Mutating a minibinder against a Fusarium G domain

The target was a G domain-containing protein from the fungus Fusarium, possibly a single domain of a longer chain. Its site centred on a glycine-rich loop resembling the P-loop with which G domains hold nucleotide phosphates.

Target sequence: MAPTSNINIAVIGVTGAGKTTFVSKAANRTDLEIGHGIDSCTQDIKSVTFTLDGKQVTLIDTPGFDDTFKSDGDILQLVANYLSATYKQGTLLNGLILLQPIHGTRVQGNEMKRTRLFKRILGEGAYSRVIIATTMWSMLRNDSHGNQQTQERKERDDVWGDMKARGAQIVRHDDNKKSALSIIRMVFDFPNPKPLQIQTELAHTNGRVALTSAGKQLDEDLGELVACLRREIESLRLDRETAQAEIQDMQERLRDIEAQKSSFGEAIMGQCIIL

Starting binder, a helical protein of 94 residues: GFVENMLAFFRAEERTPEQFIDAAKALMKNIKKLRKNPYATPDQKQFLKNLYKRVKRLKRKVKRRGKLTADDVDAFGTYFLQWRDINLQVRLNQ

A model of the two together, with the target as the first chain:
Amino acid sequence: MAPTSNINIAVIGVTGAGKTTFVSKAANRTDLEIGHGIDSCTQDIKSVTFTLDGKQVTLIDTPGFDDTFKSDGDILQLVANYLSATYKQGTLLNGLILLQPIHGTRVQGNEMKRTRLFKRILGEGAYSRVIIATTMWSMLRNDSHGNQQTQERKERDDVWGDMKARGAQIVRHDDNKKSALSIIRMVFDFPNPKPLQIQTELAHTNGRVALTSAGKQLDEDLGELVACLRREIESLRLDRETAQAEIQDMQERLRDIEAQKSSFGEAIMGQCIIL
Amino acid sequence: GFVENMLAFFRAEERTPEQFIDAAKALMKNIKKLRKNPYATPDQKQFLKNLYKRVKRLKRKVKRRGKLTADDVDAFGTYFLQWRDINLQVRLNQ
């Protein structure tokens, strides 16, 4: 009797990208095995397990990336907590499905920012295990718009172009069971899973997300403002006779931005405490 | 119903500011209804509170300007999809 390999797939996307629909359509009610996160920090993460083509498939419904009320730091912290806990348990992800709605007319700035963070979470070595599934075709009057939006993202290295060049696959998802299962079956052909870049980094940094490539990327955006203000303050001090009020104003701004960065670092470096 | 009317709005060849304002009012009403659902978690209720404010602000912006842009429709579509996702999550909580 040989153990059956479990195929572990993370489903990732912003709130509204169709993640809950994807997961619920892929699994029959009668086949559902509902799991929860590994510890108190991940209790909000749900998984479902079912059999497909003789394989045991687990879909991990990660918290959505939002652009309406949660900061990118909050989202990164949630993802990092989950991935750190699963890595400590020896669970590796066979594939990752990124759900991307294409109902809009252009690539948005927040979409670009989240895509950069996603790439830092994965590392280039994992791109061959990524499926980018375009969603929300049902909101479009016709397919030509969705095809155009998909093509634009494929062609841009700062969006999906570099991922596609390194093996990521881009497919259409029609928000139905057949489409969801077809996408899941693509994972069956992926090579044996290896840790994601962020998982390896979290293991080597004792869970400190700020020291990961993804944490550093996010910190760089905030740090650009901090560094700019620090350089301006230093320049004013080197003039030796600069008005103290100007320095005080800039120090107040610096403190505000540093507090934002510190709050991100504390939230990211928070640990689950087992009682 | 509500979902069918919203899809019709997004699939329309042309959309007027008045049609948008009516659709926005309908979404706001359904967000408030969902926020009162006993199976909505505190986090889901907070999300819906913020979503309501964003839809209301967009509605007021379009009404004041008297014009509906592609960016407005894109944002509104995102808000509708967010409501739909939370609505499904709440139903699955039961």
């Amino acid at each position: 009797m040989a153990p059956t390999s479990n195929i572990n797939i993370a489903v990732i996307g912003v709130t509204g990208a169709g993640k809950t629909t994807f997961v619920s359509k892929a699994a029959n009610r009668t086949d559902l095995e509902i799991g929860h996160g590994i510890d108190s920090c991940t209790q909000d993460i749900k998984s479902v397990t079912f059999t497909l083509d003789g394989k045991q498939v687990t879909l991990i419904d990660t918290p959505g990336f939002d652009d309406t009320f949660k900061s990118d730091g909050d989202i990164l912290q949630l993802v990092a907590n989950y991935l750190s806990a699963t890595y400590k348990q020896g669970t590796l992800l066979n594939g990752l499905i990124l759900l991307q709605p294409i109902h809009g007319t252009r690539v948005q700035g927040n979409e670009m920012k989240r895509t950069r963070l996603f790439k830092r979470i994965l590392g280039e070595g994992a791109y061959s295990r990524v499926i980018i599934a375009t969603t929300m075709w049902s909101m479009l009057r016709n397919d030509s718009h969705g095809n155009q939006q998909t093509q634009e993202r494929k062609e841009r290295d700062d969006v999906w172009g570099d991922m596609k060049a390194r093996g990521a696959q881009i497919v259409r998802h029609d928000d139905n069971k057949k489409s969801a299962l077809s996408i899941i079956r693509m994972v069956f052909d992926f090579p044996n899973p290896k840790p994601l870049q962020i998982q390896t980094e979290l293991a080597h940094t004792n869970g400190r997300v700020a020291l990961t490539s993804a944490g550093k990327q996010l910190d760089e955006d905030l740090g650009e403002l901090v560094a700019c203000l620090r350089r301006e303050i230093e320049s004013l001090r080197l003039d030796r006779e600069t008005a103290q009020a100007e320095i005080q104003d800039m120090q107040e701004r610096l403190r505000d931005i540093e507090a934002q960065k510190s709050s991100f670092g504390e939230a990211i470096m928070g640990q689950c405490i087992i009682l | 119903g509500f979902v069918e009317n919203m899809l019709a709005f997004f699939r329309a060849e042309e959309r007027t500011p008045e049609q948008f304002i009516d659709a926005a009012k309908a979404l706001m009403k359904n967000i408030k209804k969902l926020r009162k659902n006993p199976y909505a978690t505190p986090d889901q209720k907070q999300f819906l509170k913020n979503l309501y404010k964003r839809v209301k602000r967009l509605k007021r912006k379009v009404k004041r300007r008297g014009k509906l842009t592609a960016d407005d429709v894109d944002a509104f579509g995102t808000y509708f999809l967010q409501w739909r996702d939370i609505n499904l999550q709440v139903r699955l909580n039961q």

On the target, that loop and the start of the following helix ran from Val14 to Thr21. Around them lay a loop from Asp66 to Phe69, another from His103 to Gln108, and the stretch from Met136 to Arg141. Every structure and outcome here was computed, and none was measured. Each mutant was built on the current lead, initially the starting binder, and compared with it.

The A12E mutant was predicted to engage the target less strongly than the current lead did. Ala12, in the loop after the binder's first helix, had only grazed the target's Arg141, and the glutamate found no stable partner. An acid near an arginine might have been expected to form a salt bridge, but none appeared. So small a change in contacts did little to explain the decline, and Ala12 stayed.

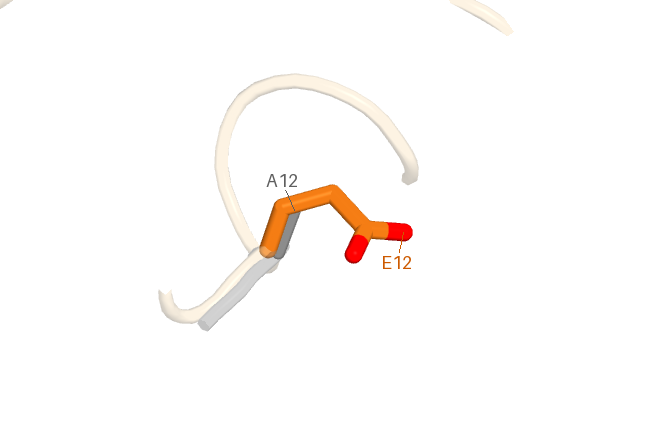
A12E with no target residue near enough to draw, in the close-up scheme of gray for the old side chain, orange for the new and blue for the target. Throughout, dashed lines are the polar contacts of just the one model drawn; the text goes by what most predictions agree on, which may be fewer bonds.

Per the model, Q89N probably left recognition of the target intact. Gln89, on the binder's fourth helix, had rested against the target's Thr20. Asparagine, one methylene shorter, kept that contact and added a hydrogen bond to the same threonine. Either amide seemed to fit, and the extra bond brought no evident gain, so the lead was unchanged.

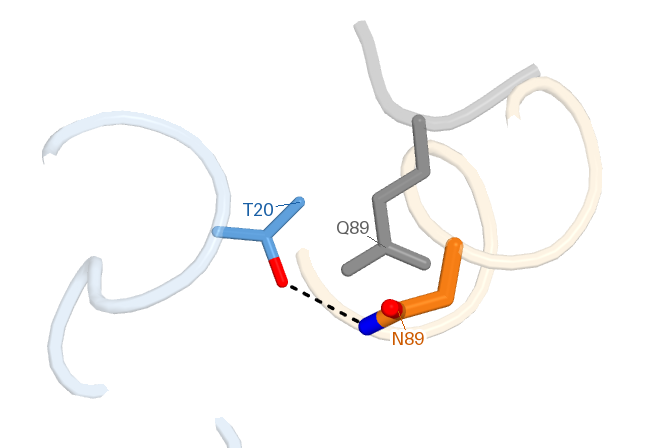
Q89N beside the target's Thr20.

The pair D71S and L92V amounted to a predicted downgrade to binding. Both sat on the binder's fourth helix, where Asp71 had formed a salt bridge with the target's Arg106 and Leu92 had brushed Thr20. Neither replacement held a lasting contact. Losing the charge pair seemed the likelier cause, though the two mutations were not tested apart, and neither was kept.

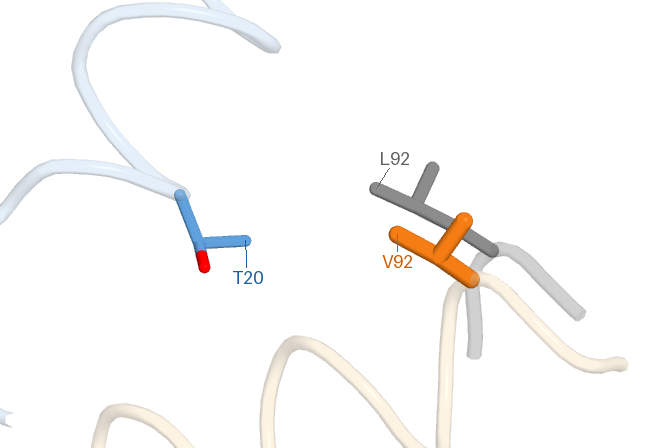
L92V and the target's Thr20.

The modeled complex suggested that D74L greatly loosened binding relative to the current lead. Asp74, also on the fourth helix, had lain against the target's Gly104 and Thr105, hydrogen-bonding to both the backbone and side chain of the threonine. With leucine, the binder could not be placed reliably. Leucine has a similar branched shape but no polar tip, so it presumably left those groups unsatisfied. The aspartate was retained.

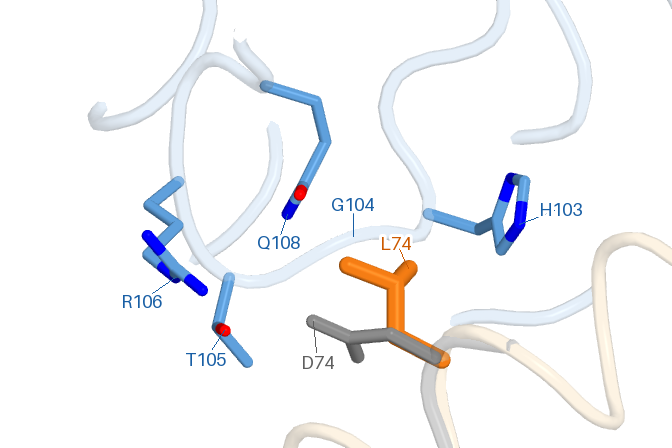
D74L, overlaid on the earlier pose, with the target's His103, Gly104, Thr105, Arg106 and Gln108.

The mutant carrying E13L and L88F was computed to engage the target far less strongly than the current lead. The binder's loop residue Glu13 had made a salt bridge with the target's Arg141, while Leu88 on the fourth helix had leaned on Thr20 and Thr21. No trustworthy pose emerged. The lost charge, the bulkier ring or both could have been responsible, and the pair was dropped.

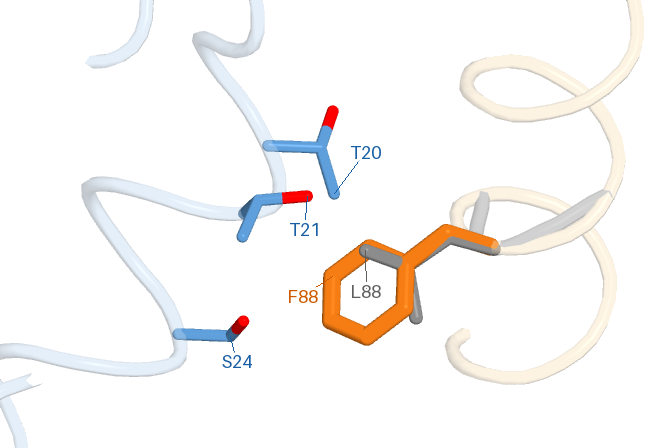
L88F, overlaid on the earlier pose, near the target's Thr20, Thr21 and Ser24.

According to the model, F47H probably impaired recognition severely. Phe47, on the binder's third helix, had packed against the target's Thr15 and Phe69, and the histidine mutant had no well-defined docking position. Histidine is aromatic too, but smaller and much more polar, which suggested that this patch needed a hydrophobic surface more than simply a ring. Phe47 remained.

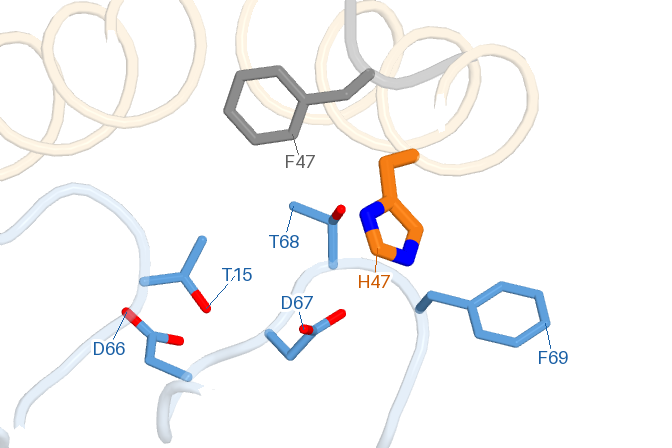
F47H among the target's Thr15, Asp66, Asp67, Thr68 and Phe69.

L81F came out as a large downgrade to predicted binding. Leu81, midway along the binder's fourth helix, had nestled among the target's Gly16, His103, Met136 and Met139. Phenylalanine preserved the hydrophobic character, yet gave no dependable complex. A rigid ring was probably too large, or the wrong shape, for so enclosed a space, and the leucine was kept.

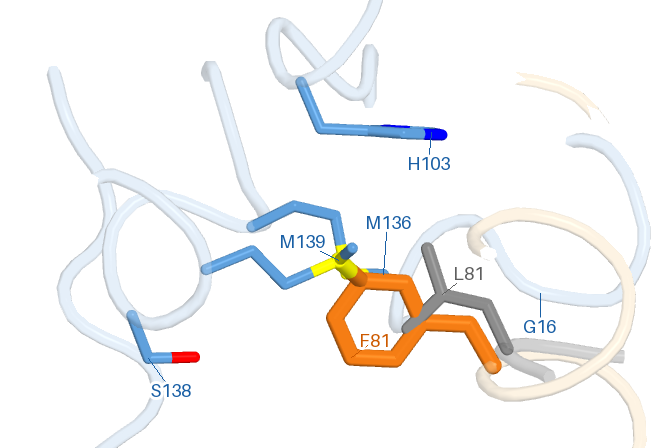
L81F surrounded by the target's Gly16, His103, Met136, Ser138 and Met139.

The modeled complex indicated that D85E tightened binding over the current lead. Asp85, a turn further along the same helix, had touched the target's Thr15 and Gly16, with hydrogen bonds to the Gly16 backbone and to Thr20. Glutamate gave up the Thr15 contact but bonded to the backbone of Gly16, Ala17, Gly18, Lys19 and Thr20, as well as the Thr20 side chain. Such loops point their backbone amides inward to cradle a phosphate, and the extra methylene apparently let the carboxylate reach in and mimic one. This mutant became the current lead.

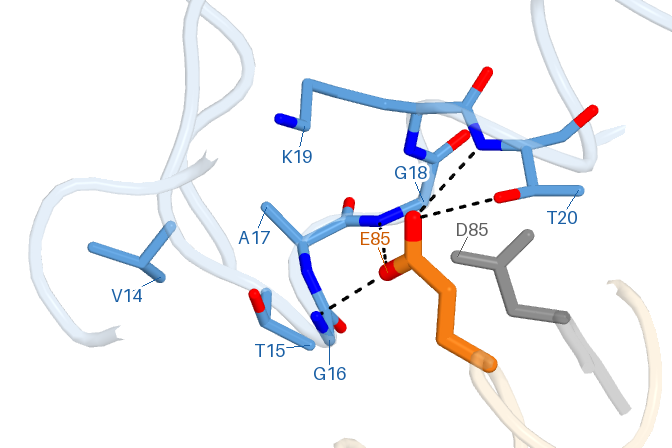
D85E at the target's loop from Val14 to Thr20.

With N50K and E85F together, the binder was predicted to engage the target much less strongly than the new lead did. In that lead, Asn50 on the third helix had touched the target's Thr68 and hydrogen-bonded to its backbone, while Glu85 had occupied the glycine-rich loop. The mutant yielded no credible pose. A phenyl ring cannot replace a carboxylate among backbone amides, making E85F the obvious suspect, although the lysine may have contributed. Both were discarded.

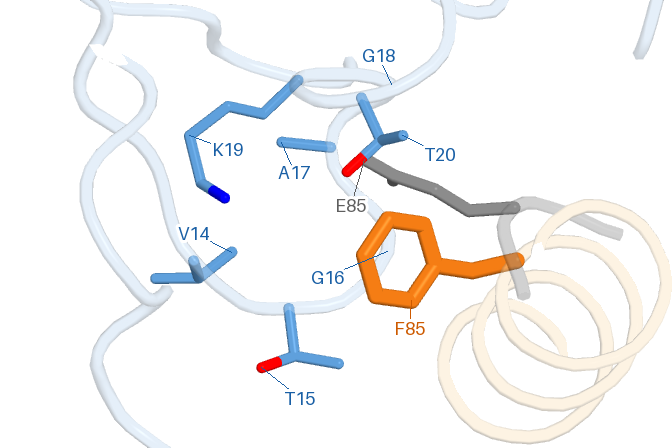
E85F at the target's loop from Val14 to Thr20.

Per the model, E13K probably did serious harm to recognition. It reversed the charge of the binder loop residue that had paired with the target's Arg141, and the binder's placement became uncertain. Repulsion between lysine and arginine was a reasonable explanation. That fitted the earlier mutant containing E13L, which also lacked the acid, and Glu13 stayed.

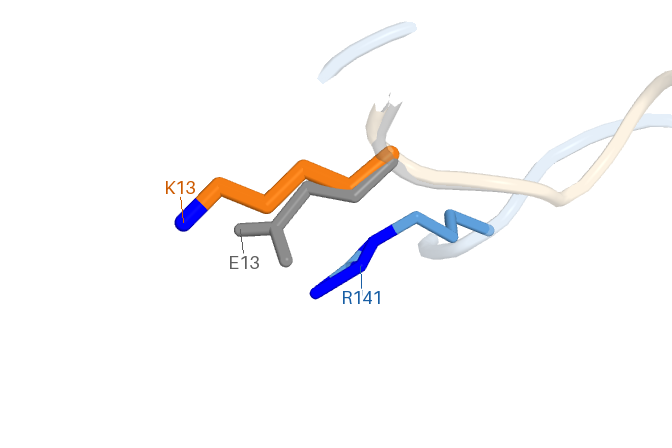
E13K, overlaid on the earlier pose, next to the target's Arg141.

Combining D74S and L92Q was a downgrade to computed binding. The binder's Ser74 lost the aspartate's hold on the target's Gly104 and Thr105, leaving only a backbone hydrogen bond with His103. Gln92, like the leucine before it, merely skimmed Thr20 and Ser24. Elsewhere, the binder's Leu88 lost touch with Thr21, and its Asp43 no longer sat near the target's like-charged Asp44. Serine was plausibly too short to stand in for aspartate, though its effect was not isolated. The lead stood.

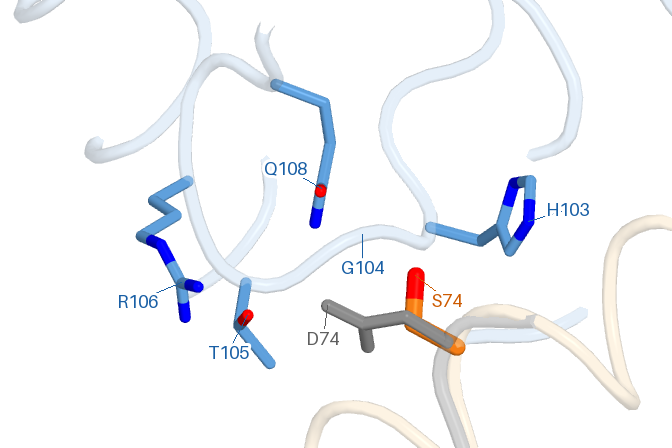
D74S with the target's His103, Gly104, Thr105, Arg106 and Gln108.

The modeling suggested that Q46R with D74Q loosened binding sharply against the current lead. Gln46, on the binder's third helix, had lain against the target's Phe69, and Asp74 had gripped Thr105. No convincing complex formed in the prediction. Glutamine can hydrogen-bond but is longer and uncharged, so the result was consistent with a need for aspartate at 74, although Arg46 could not be cleared. Neither was adopted.

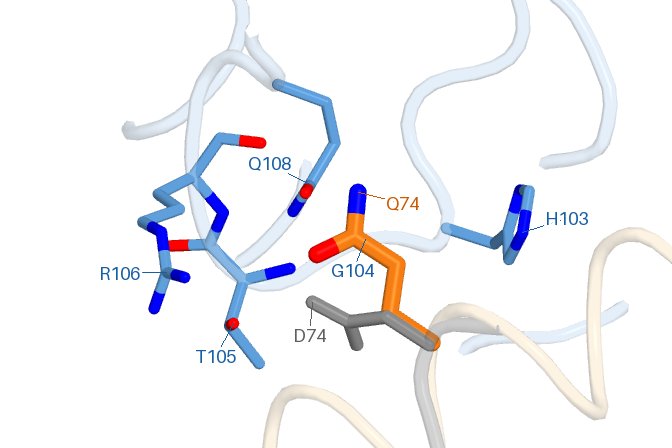
D74Q, overlaid on the earlier pose, with the target's His103, Gly104, Thr105, Arg106 and Gln108.

The mutant with N50H and L88E was predicted to engage the target more strongly than the current lead did. Locally, contacts were lost: the binder's His50 gave up the asparagine's hold on the target's Thr68, and Glu88 touched Thr20 but no longer Thr21. The gains lay elsewhere. The binder's Leu7 met the target's Met139, its Arg54 hydrogen-bonded to the Asp67 backbone, and its Glu85 settled against Gly18. The unfavorable approach of binder Asp43 to target Asp44 also disappeared, though that had happened without a net benefit in the D74S and L92Q mutant. A small reseating of the binder may have explained the improvement, but neither mutation could be credited alone. Both were carried into the new lead.

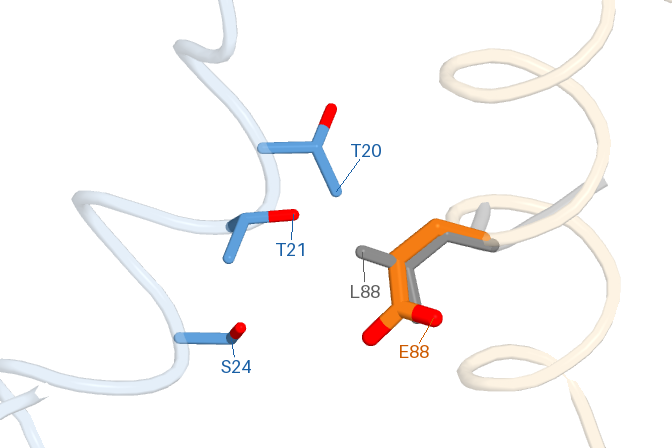
L88E near the target's Thr20, Thr21 and Ser24.

In the model, K67R probably left recognition as it was. Position 67 lay in the loop before the binder's fourth helix, and neither lysine nor arginine made persistent contact with the target. Little would be expected from swapping like charges away from the interface, and Lys67 was retained.

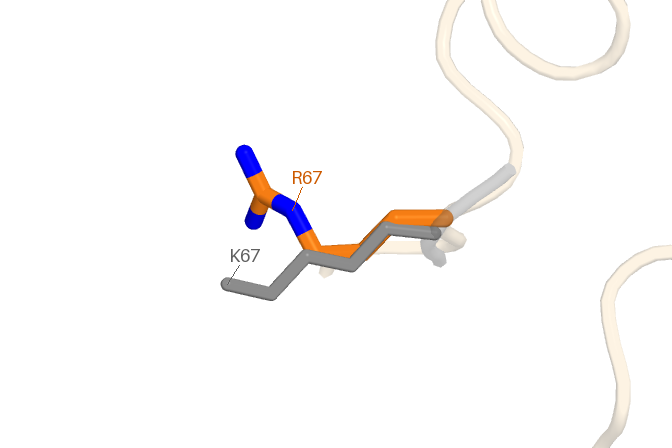
K67R, with no target residue near enough to draw.

The best design overall carried N50H, D85E and L88E. It was predicted to bind far better than the starting binder, with a confidently modeled interface.

Final sequence: GFVENMLAFFRAEERTPEQFIDAAKALMKNIKKLRKNPYATPDQKQFLKHLYKRVKRLKRKVKRRGKLTADDVDAFGTYFLQWREINEQVRLNQ

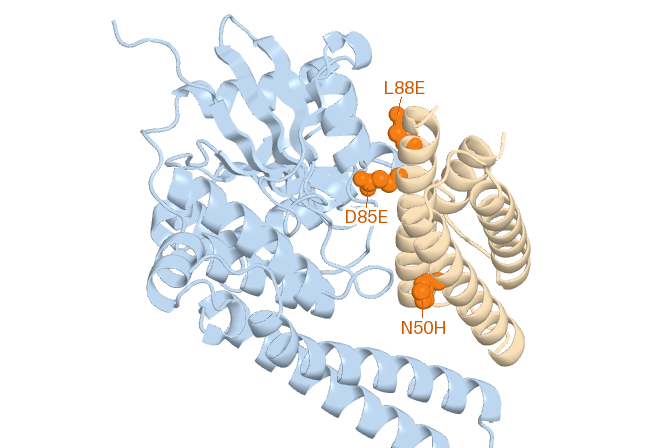
The final complex, with the target pale blue, the binder pale orange and the side chains that differ from the start as orange spheres.

Taken together, the predictions favored a binder whose fourth helix carried most of the interface: glutamate at 85 to reach the backbone amides of the target's glycine-rich loop, leucine at 81 among His103, Met136 and Met139, and aspartate at 74 to bond with Thr105. Less certainly, they favored an acid at 71 opposite the target's Arg106. Beyond that helix, they preferred hydrophobic phenylalanine at 47 against the target's Thr15, and glutamate at 13 near Arg141, although that salt bridge was not among the final contacts. His50 and Glu88 were supported only as a pair, while 67 and 89 tolerated conservative swaps. The changes to avoid, on these predictions, were a bulky ring at 81, a polar ring at 47, a positive charge at 13, an acid at 12, and removal of the carboxylate at 74 or, most likely, at 85.